The target is a DUF86 domain-containing protein from Coriobacteriia. Its binding site is a largely helical surface with a short loop, where acidic side chains lie among small nonpolar patches.

Target sequence: MNAKRDDLSRLQEIHDIILQTKRQLRALEFTRSRFCDPDNDEDDLIAEGIMNRVLRVTEEVGRLSDEVSQRYGFEKHAVLGVRNRLAHAYGDVDREIIWAVIEHDFDELLASCALYCEDNGLDLE

Starting design, a 66-residue minibinder: DAREELEEFLRTLDEETARAVRIRFDRLGRSAPPRVYARKVRLFIDAVREGKAEPFIEVLKAEAAQ

Predicted complex (target, then binder):
């Protein structure tokens, strides 16, 4: 019972961070090139903030129960690989890999959240 | 049939990539409902076709090597 409520809380956080990040990237028209190769201090600071959003998402995914992760394809082991790259070499992290997480894995995570909600009669909005 | 669709798609990829992807999706298929599996297959295929999957495939290859 408590583990199920902990999972829901984590899914809510994952969902909210992803949607907020996507909204902010869209509003700022923040592109792959601005993220990967910023040419001014403001874009560099924004890119660091975006990397923190990815880190927070990977941390929450890593804390999901094995049951939810396996059933809905959250792929905790792949997520840990991304987190380790961020934590190990933050200044040397390959930003192209982080951008691919944003463009692909965020959508996969949202789909997993939606599938969980459909099965359980929930709404994270 | 999402399993057949994935296998057809994997034939268009090099053997190392196909093997790594198959390991991940075989694991998913053992524990996930068919609807979840199908959704994930679709998302992966779309990502490859849009040119967005290369870093993700690199992670899968590293997983497969373990």
């Amino acid at each position: 019972m408590n583990a199920k409520r902990d999972d829901l809380s984590r899914l809510q956080e994952i969902h909210d961070i992803i949607l907020q990040t996507k909204r902010q990237l869209r509003a700022l028209e923040f592109t792959r090139s601005r993220f990967c190769d910023p040419d001014n201090d403001e874009d560099d600071l924004i890119a660091e903030g975006i990397m923190n959003r990815v880190l927070r998402v990977t941390e929450e995914v890593g804390r999901l129960s094995d049951e939810v992760s396996q059933r809905y394809g959250f792929e905790k082991h792949a997520v840990l690989g991304v987190r380790n790259r961020l934590a190990h070499a933050y200044g040397d992290v390959d930003r192209e890999i982080i951008w691919a997480v944003i463009e692909h894995d965020f959508d996969e995570l949202l789909a997993s959240c939606a599938l969980y909600c459909e099965d359980n009669g929930l709404d994270l909005e | 049939d999402a399993r057949e669709e994935l296998e057809e798609f994997l034939r268009t990829l090099d053997e190392e990539t196909a093997r790594a992807v198959r390991i991940r999706f075989d694991r998913l298929g053992r524990s996930a409902p068919p609807r979840v599996y199908a959704r994930k297959v679709r998302l992966f295929i779309d990502a490859v076709r849009e040119g967005k999957a290369e870093p993700f495939i690199e992670v899968l290859k590293a997983e497969a090597a373990q």

The binder's helix 2 and the loop after it meet the target around Q70, R71 and E75. Helix 3 lies against target Y72, E108 and L115, and helix 4 reaches A100 and H104. All structures and binding outcomes here are computer predictions, with nothing measured. Each variant makes one swap in the binder and is compared with the working design, the best one so far.

## F to R at position 56

Binder F56, in helix 4, rests against target H104. With R in its place, predicted affinity decreases relative to the working design, so F stays. The variant cannot be placed reliably on the target, but a flat aromatic ring plausibly suits the histidine better than a flexible, charged chain.

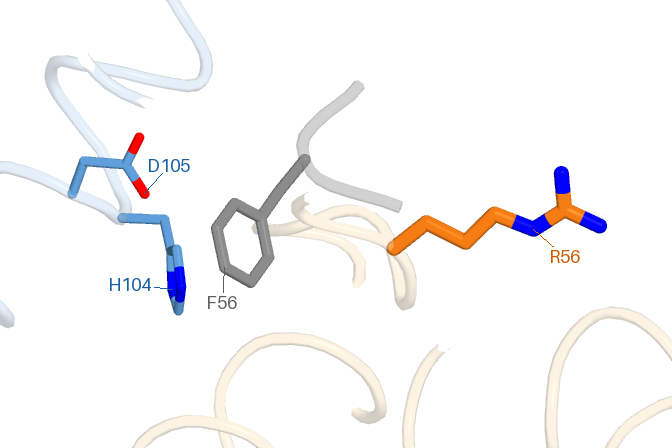
F to R at position 56, overlaid on the earlier pose, with the old side chain gray, the new one orange and target H104 and D105 blue. The close-ups each come from a single predicted structure, whose polar contacts are dashed; only those that persist from model to model count as bonds in the text.

## L to Y at position 43

Binder L43, in helix 3, lies against target E108. For the Y variant, predicted affinity falls sharply, and L is kept. No dependable binding geometry emerges. Leucine can cover the nonpolar stem of a glutamate, and tyrosine may be too long and rigid for that space.

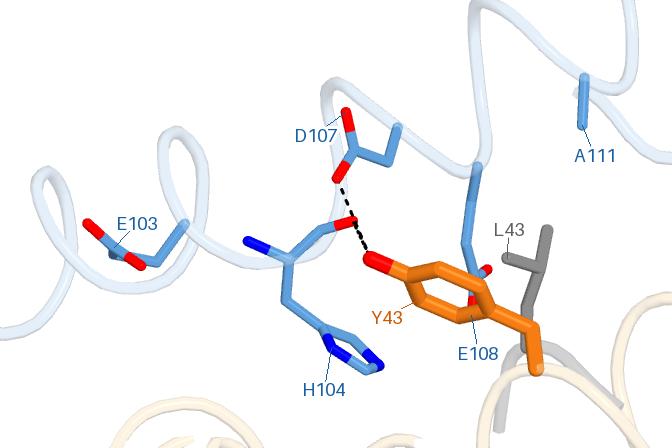
L to Y at position 43, with target E103, H104, D107, E108 and A111.

## V to F at position 36

Binder V36, in helix 3, nestles against target Y72 and L115. Modelled affinity is severely compromised by F, and the swap is dropped. The variant's contacts are uncertain, though a phenyl ring probably overfills a spot that accommodates valine.

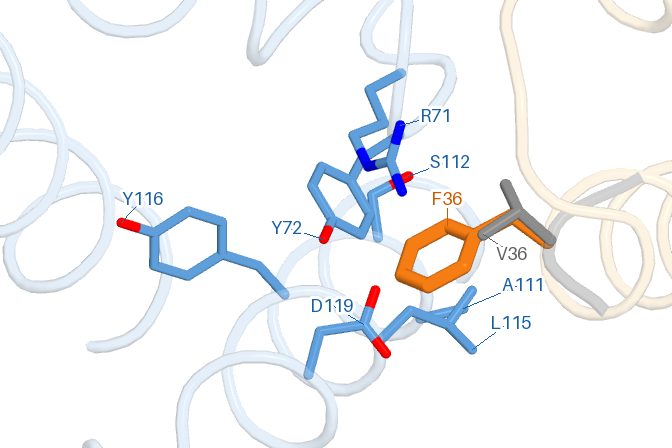
V to F at position 36, overlaid on the earlier pose, with target residues including Y72, S112, L115 and Y116.

## V to E at position 36

This swap puts an acid where binder V36 touches target Y72 and L115. Predicted affinity decreases greatly, so V remains. There is no trustworthy pose to inspect, but burying a charge against these largely nonpolar side chains is likely to be costly.

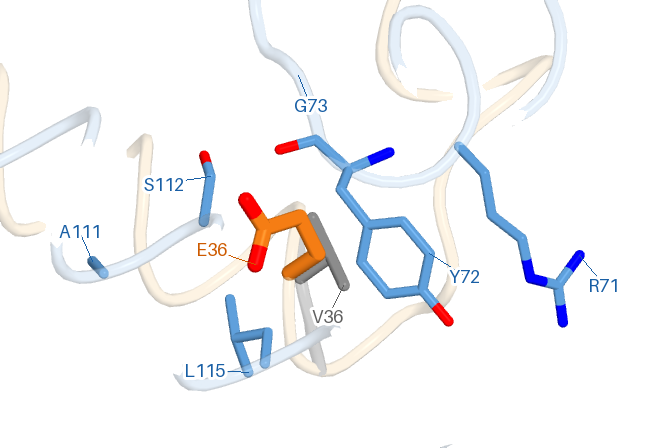
V to E at position 36, overlaid on the earlier pose, with target residues including R71, Y72 and L115.

## A to S at position 47

Binder A47, in helix 3, has no consistent contact with the target. For the S variant, computed affinity stays about level, and the working design keeps A. The serine only grazes target H104, so its hydroxyl seems to find no useful partner.

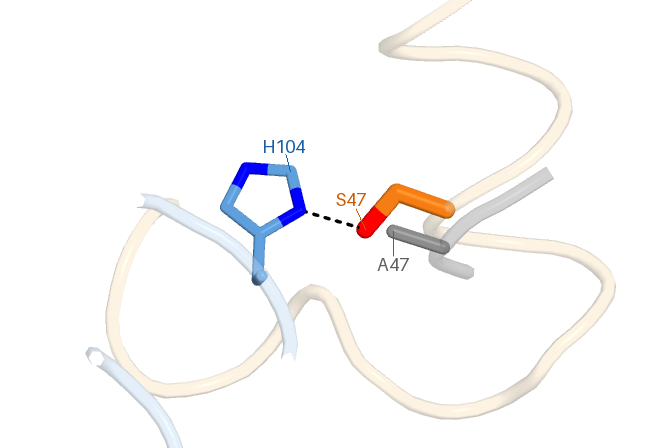
A to S at position 47, with target H104.

## L to H at position 43

Histidine replaces binder L43, which leans on target E108. Expected affinity is heavily compromised, and L stays. The arrangement of the complex is unresolved. Histidine is smaller than tyrosine, which suggests that polarity or ring shape matters here as well as any limit on size.

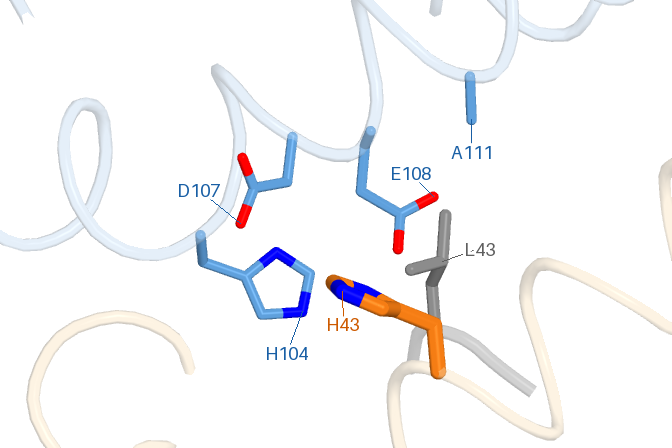
L to H at position 43, with target H104, D107, E108 and A111.

## R to K at position 35

Binder R35, in helix 3, forms salt bridges with target E118 and D119. After the swap to K, predicted affinity decreases, so R is retained. The lysine's contacts cannot be assigned with confidence. It keeps the positive charge, so arginine's longer reach and broader hydrogen-bonding head may be what these acids favor.

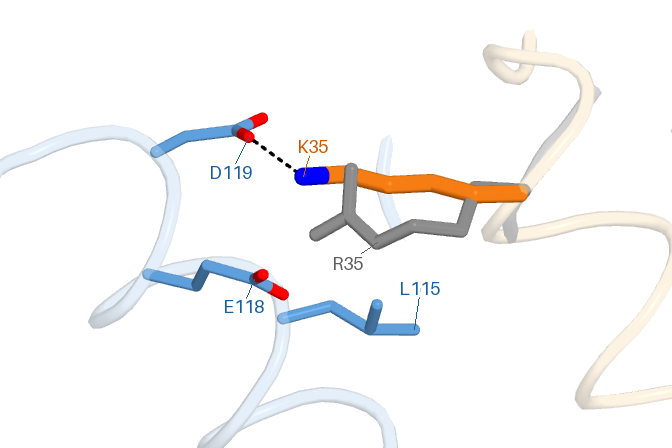
R to K at position 35, with target L115, E118 and D119.

## V to I at position 36

Isoleucine adds one carbon to binder V36, where it meets target Y72 and L115. Modelled affinity falls steeply, and V is kept. No reliable pose shows why. Since both residues are nonpolar and branch close to the backbone, the likeliest reading is a fit with almost no spare room.

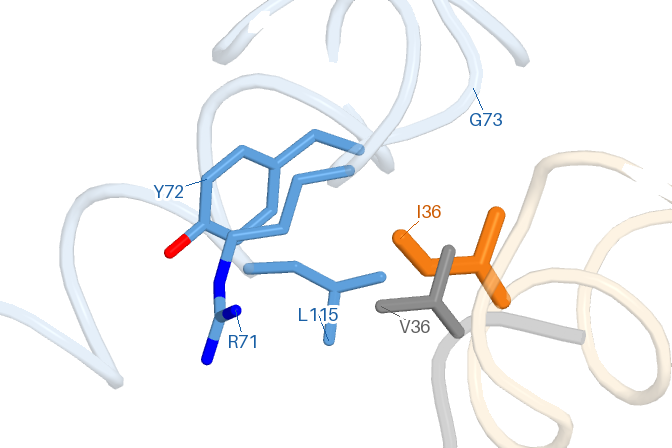
V to I at position 36, with target R71, Y72, G73 and L115.

## S to N at position 31

Binder S31, in helix 2, touches target Q70 and hydrogen-bonds to its backbone. Predicted affinity is essentially unaltered with N, and S stays. The asparagine still lies against Q70 but lacks the hydrogen bond, suggesting that this bond contributes little.

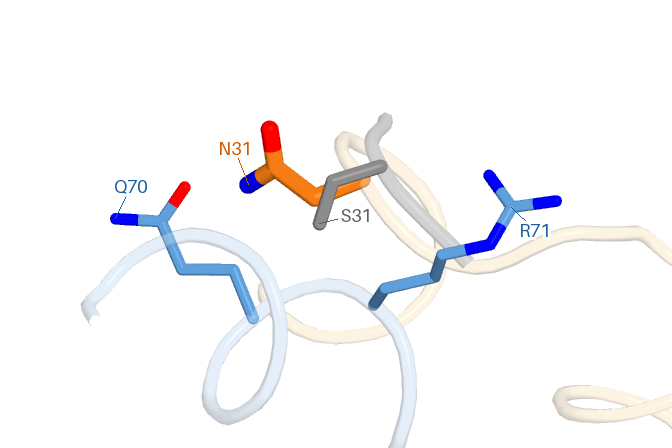
S to N at position 31, with target Q70 and R71.

## A to F at position 32

Binder A32, in the loop between helices 2 and 3, only brushes target Q70 and R71. With F here, predicted affinity increases greatly, and this variant becomes the working design.

The ring settles against target Q70, G73 and E75, and the binder shifts on the target. Binder L28 now touches target E75, binder K40 gains a salt bridge to that same glutamate, and binder P55 reaches target R32. In exchange, binder R27 loses its salt bridge to E75, and binder S31 gives up its packing on Q70 and its bond to that residue's backbone. Glycine has no side chain, so G73 probably leaves a shallow surface that a ring can cover and alanine cannot reach. The rearranged contacts may also contribute.

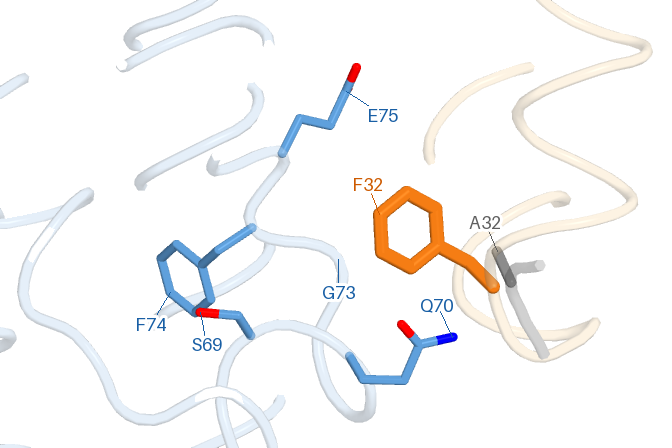
A to F at position 32, with the old binder overlaid on the new pose beside target S69, Q70, G73, F74 and E75.

## V to E at position 59

Binder V59, in helix 4, sits against target I97. For the E variant, computed affinity falls, so V remains. The glutamate makes no lasting contact, while binder R39 parts from target L115 and binder P55 from target R32. Losing a small hydrophobic contact appears to loosen other parts of the interface.

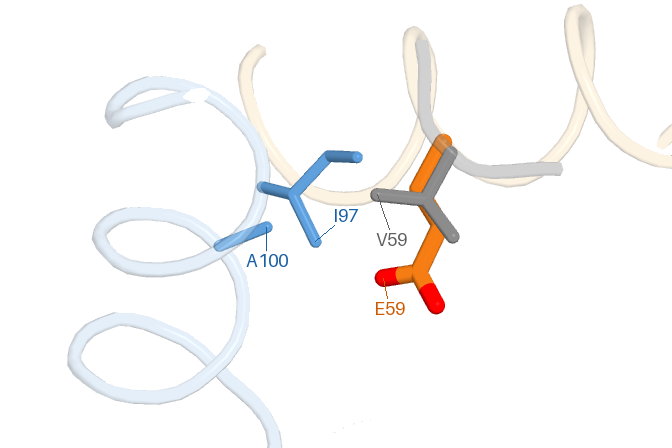
V to E at position 59, with target I97 and A100.

## L to Q at position 43

Glutamine takes the place of binder L43 alongside target E108. Predicted affinity is badly compromised, and L is retained. The variant has no well-defined pose. Glutamine has no ring but shares a polar group with tyrosine and histidine, so the position seems to need a compact, nonpolar side chain.

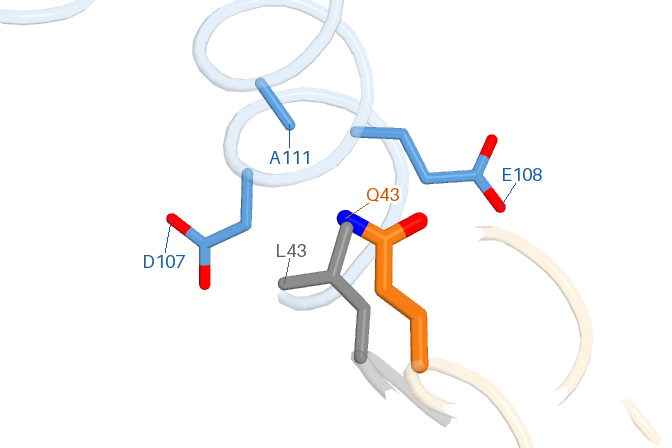
L to Q at position 43, with target D107, E108 and A111.

## F to A at position 44

Binder F44, in helix 3, makes only glancing contact with target H104. Modelled affinity is roughly maintained with A, and the working design keeps F. Alanine likewise skims H104. Binder R24 gains a salt bridge to target E108 and binder V36 meets target G73, while binder L28 leaves target E75. The ring apparently adds little to the interface.

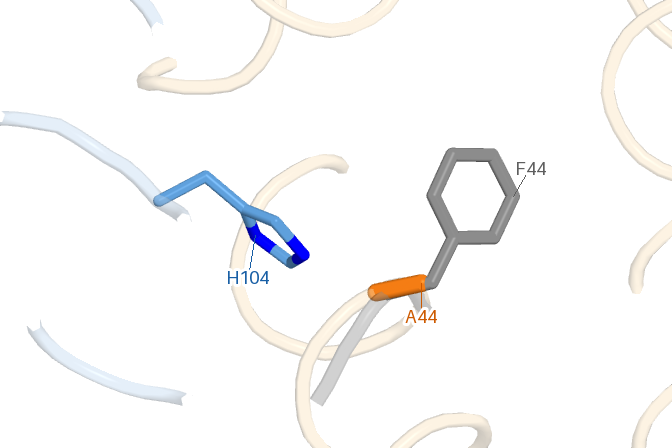
F to A at position 44, with target H104.

## S to Q at position 31

In the current pose, binder S31 uses its own backbone to hydrogen-bond to target Q70. For the Q variant, expected affinity stays about level, and S is kept. The same bond persists, probably because a backbone contact depends little on the side chain attached.

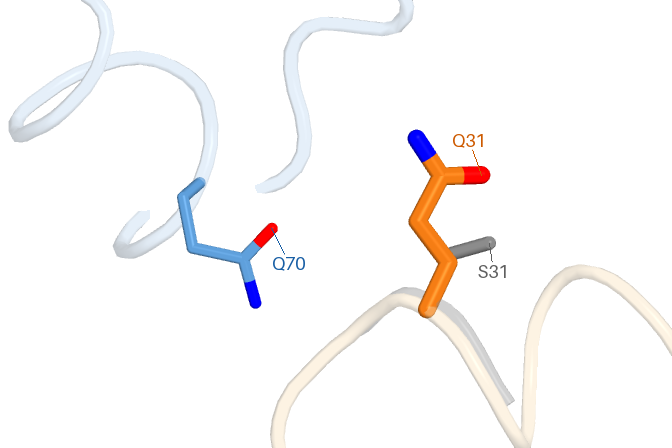
S to Q at position 31, with target Q70.

## P to S at position 55

Binder P55, in helix 4, rests on target R32, W99 and A100. Predicted affinity is improved with S, and the swap joins F32 in the working design.

The serine hydrogen-bonds to target R32 and E96 and fits against E96, W99 and A100. The backbones of binder S55 and F56 also gain hydrogen bonds to target E103. Proline has neither a hydroxyl nor a backbone NH, so serine plausibly helps on both counts while staying small enough for the space.

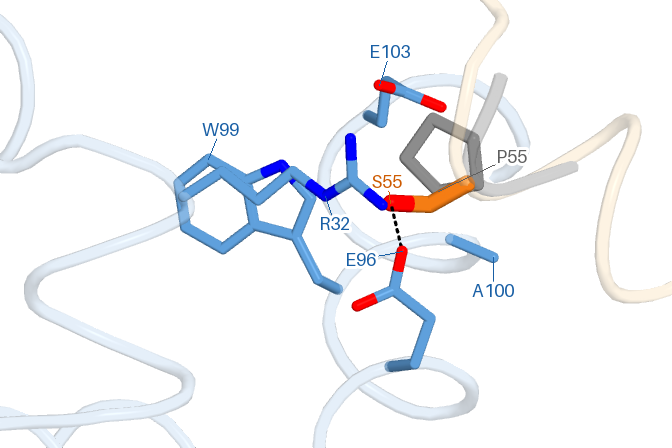
P to S at position 55, with target R32, E96, W99, A100 and E103.

## K to E at position 52

Binder K52, in helix 4, lies just within reach of target E103. After the swap to E, computed affinity is about maintained, and K stays. The glutamate's contact is equally faint. Reversing the charge probably matters little because the side chain is mostly in solvent.

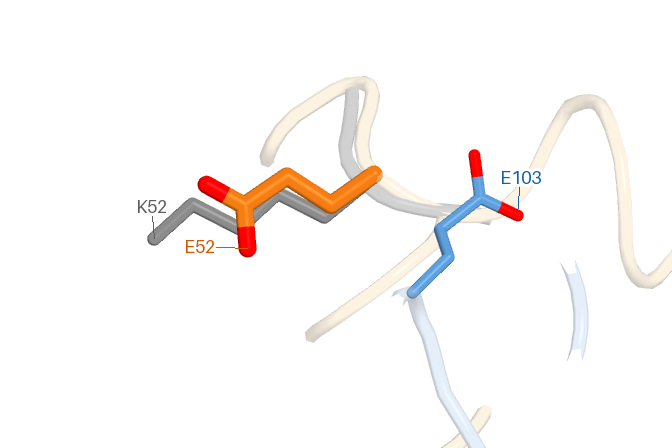
K to E at position 52, with target E103.

## S to A at position 55

Alanine removes the hydroxyl from binder S55, a residue that bonds to target R32, E96 and E103 and touches W99 and A100. Predicted affinity falls, so S is retained. Alanine still meets W99 and A100, but the hydrogen bonds disappear, including those from the binder backbone at positions 55 and 56 to E103. This suggests that removing proline is not enough, and that the hydroxyl also helps hold the backbone in place.

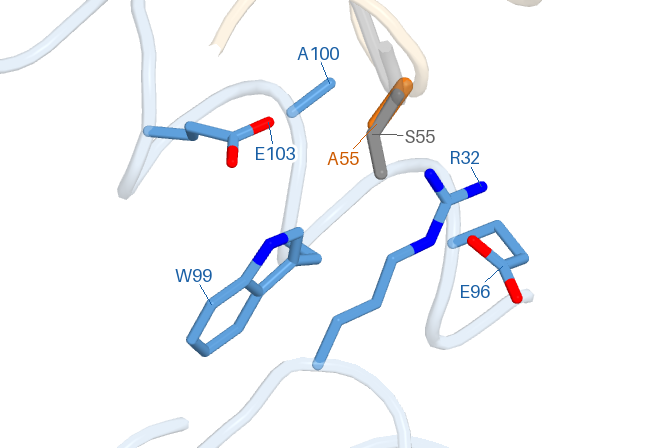
S to A at position 55, with target R32, E96, W99, A100 and E103.

## F to W at position 32

Binder F32 covers target Q70, G73 and E75. Modelled affinity is strongly compromised by W, and F stays.

Tryptophan keeps those partners and adds target F74, while binder V36 gains contact with target G73 and binder L43 with target D107. However, binder R24 loses its salt bridge to target E75, binder P33 leaves target R71, and binder K40 no longer presses against G73. The larger ring may push its neighbors out of position, at a cost the added contacts do not repay.

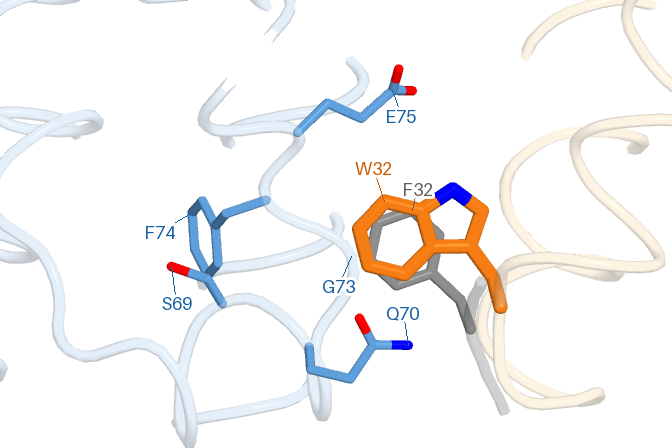
F to W at position 32, with target S69, Q70, G73, F74 and E75.

## K to D at position 52

Aspartate replaces binder K52, which only skims target E103. Predicted affinity is more or less maintained, and K is kept. The shorter acid also hardly engages E103, consistent with a position at the edge of the interface.

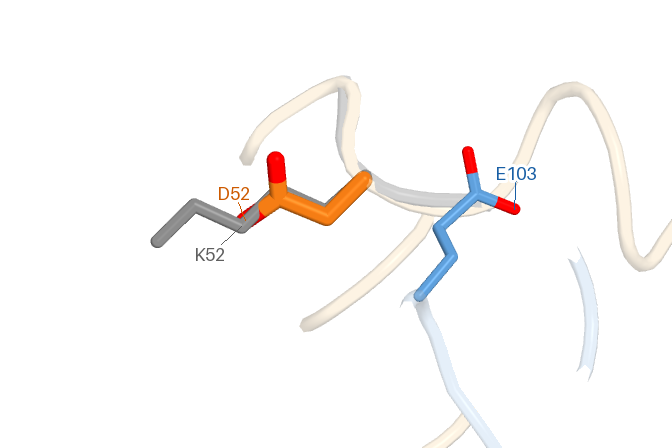
K to D at position 52, with target E103.

## The final design

The best design of the series carries A to F at position 32 and P to S at position 55. Its predicted affinity is far higher than that of the start, and its interface is modelled with confidence.

Final sequence: DAREELEEFLRTLDEETARAVRIRFDRLGRSFPPRVYARKVRLFIDAVREGKAESFIEVLKAEAAQ

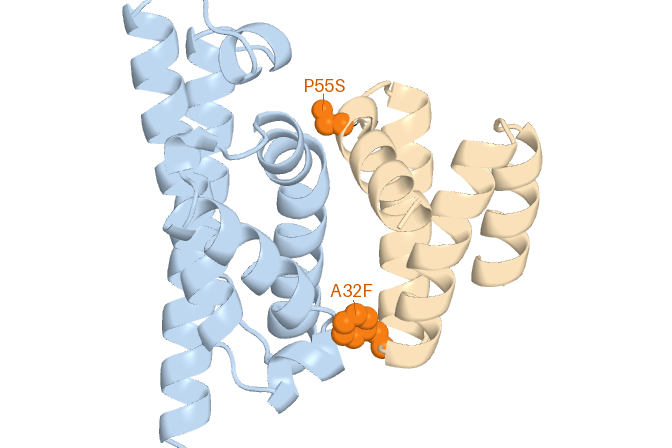
The whole final complex, with the target pale blue, the binder pale orange and the changed side chains, F32 and S55, as orange spheres.

## What this target wants

Around the target's loop, the predictions favor phenylalanine at binder position 32, covering target Q70, G73 and E75. Alanine seems too small for this surface and tryptophan too large. In helix 3, they favor closely fitted aliphatic side chains: binder V36 against target Y72, and binder L43 against target E108. Extra bulk or negative charge at 36 is best avoided, as are polar side chains at 43, with or without a ring.

Basic residues meet the target's acids. At binder position 35, which pairs with target D119, arginine is preferred to lysine. Binder R24 pairs with target E75, and binder K40 with target E75 and E108, although no variant tests either position.

In helix 4, the predictions favor serine at 55 for its hydrogen bonds to target R32 and E96, an aromatic ring at 56 against target H104, and a nonpolar side chain at 59 against target I97. The charged replacements tried at 56 and 59 both lower predicted affinity. Binder positions 31, 44, 47 and 52 tolerate the swaps tried, which makes them the likeliest places to vary the sequence without disturbing the modelled interface.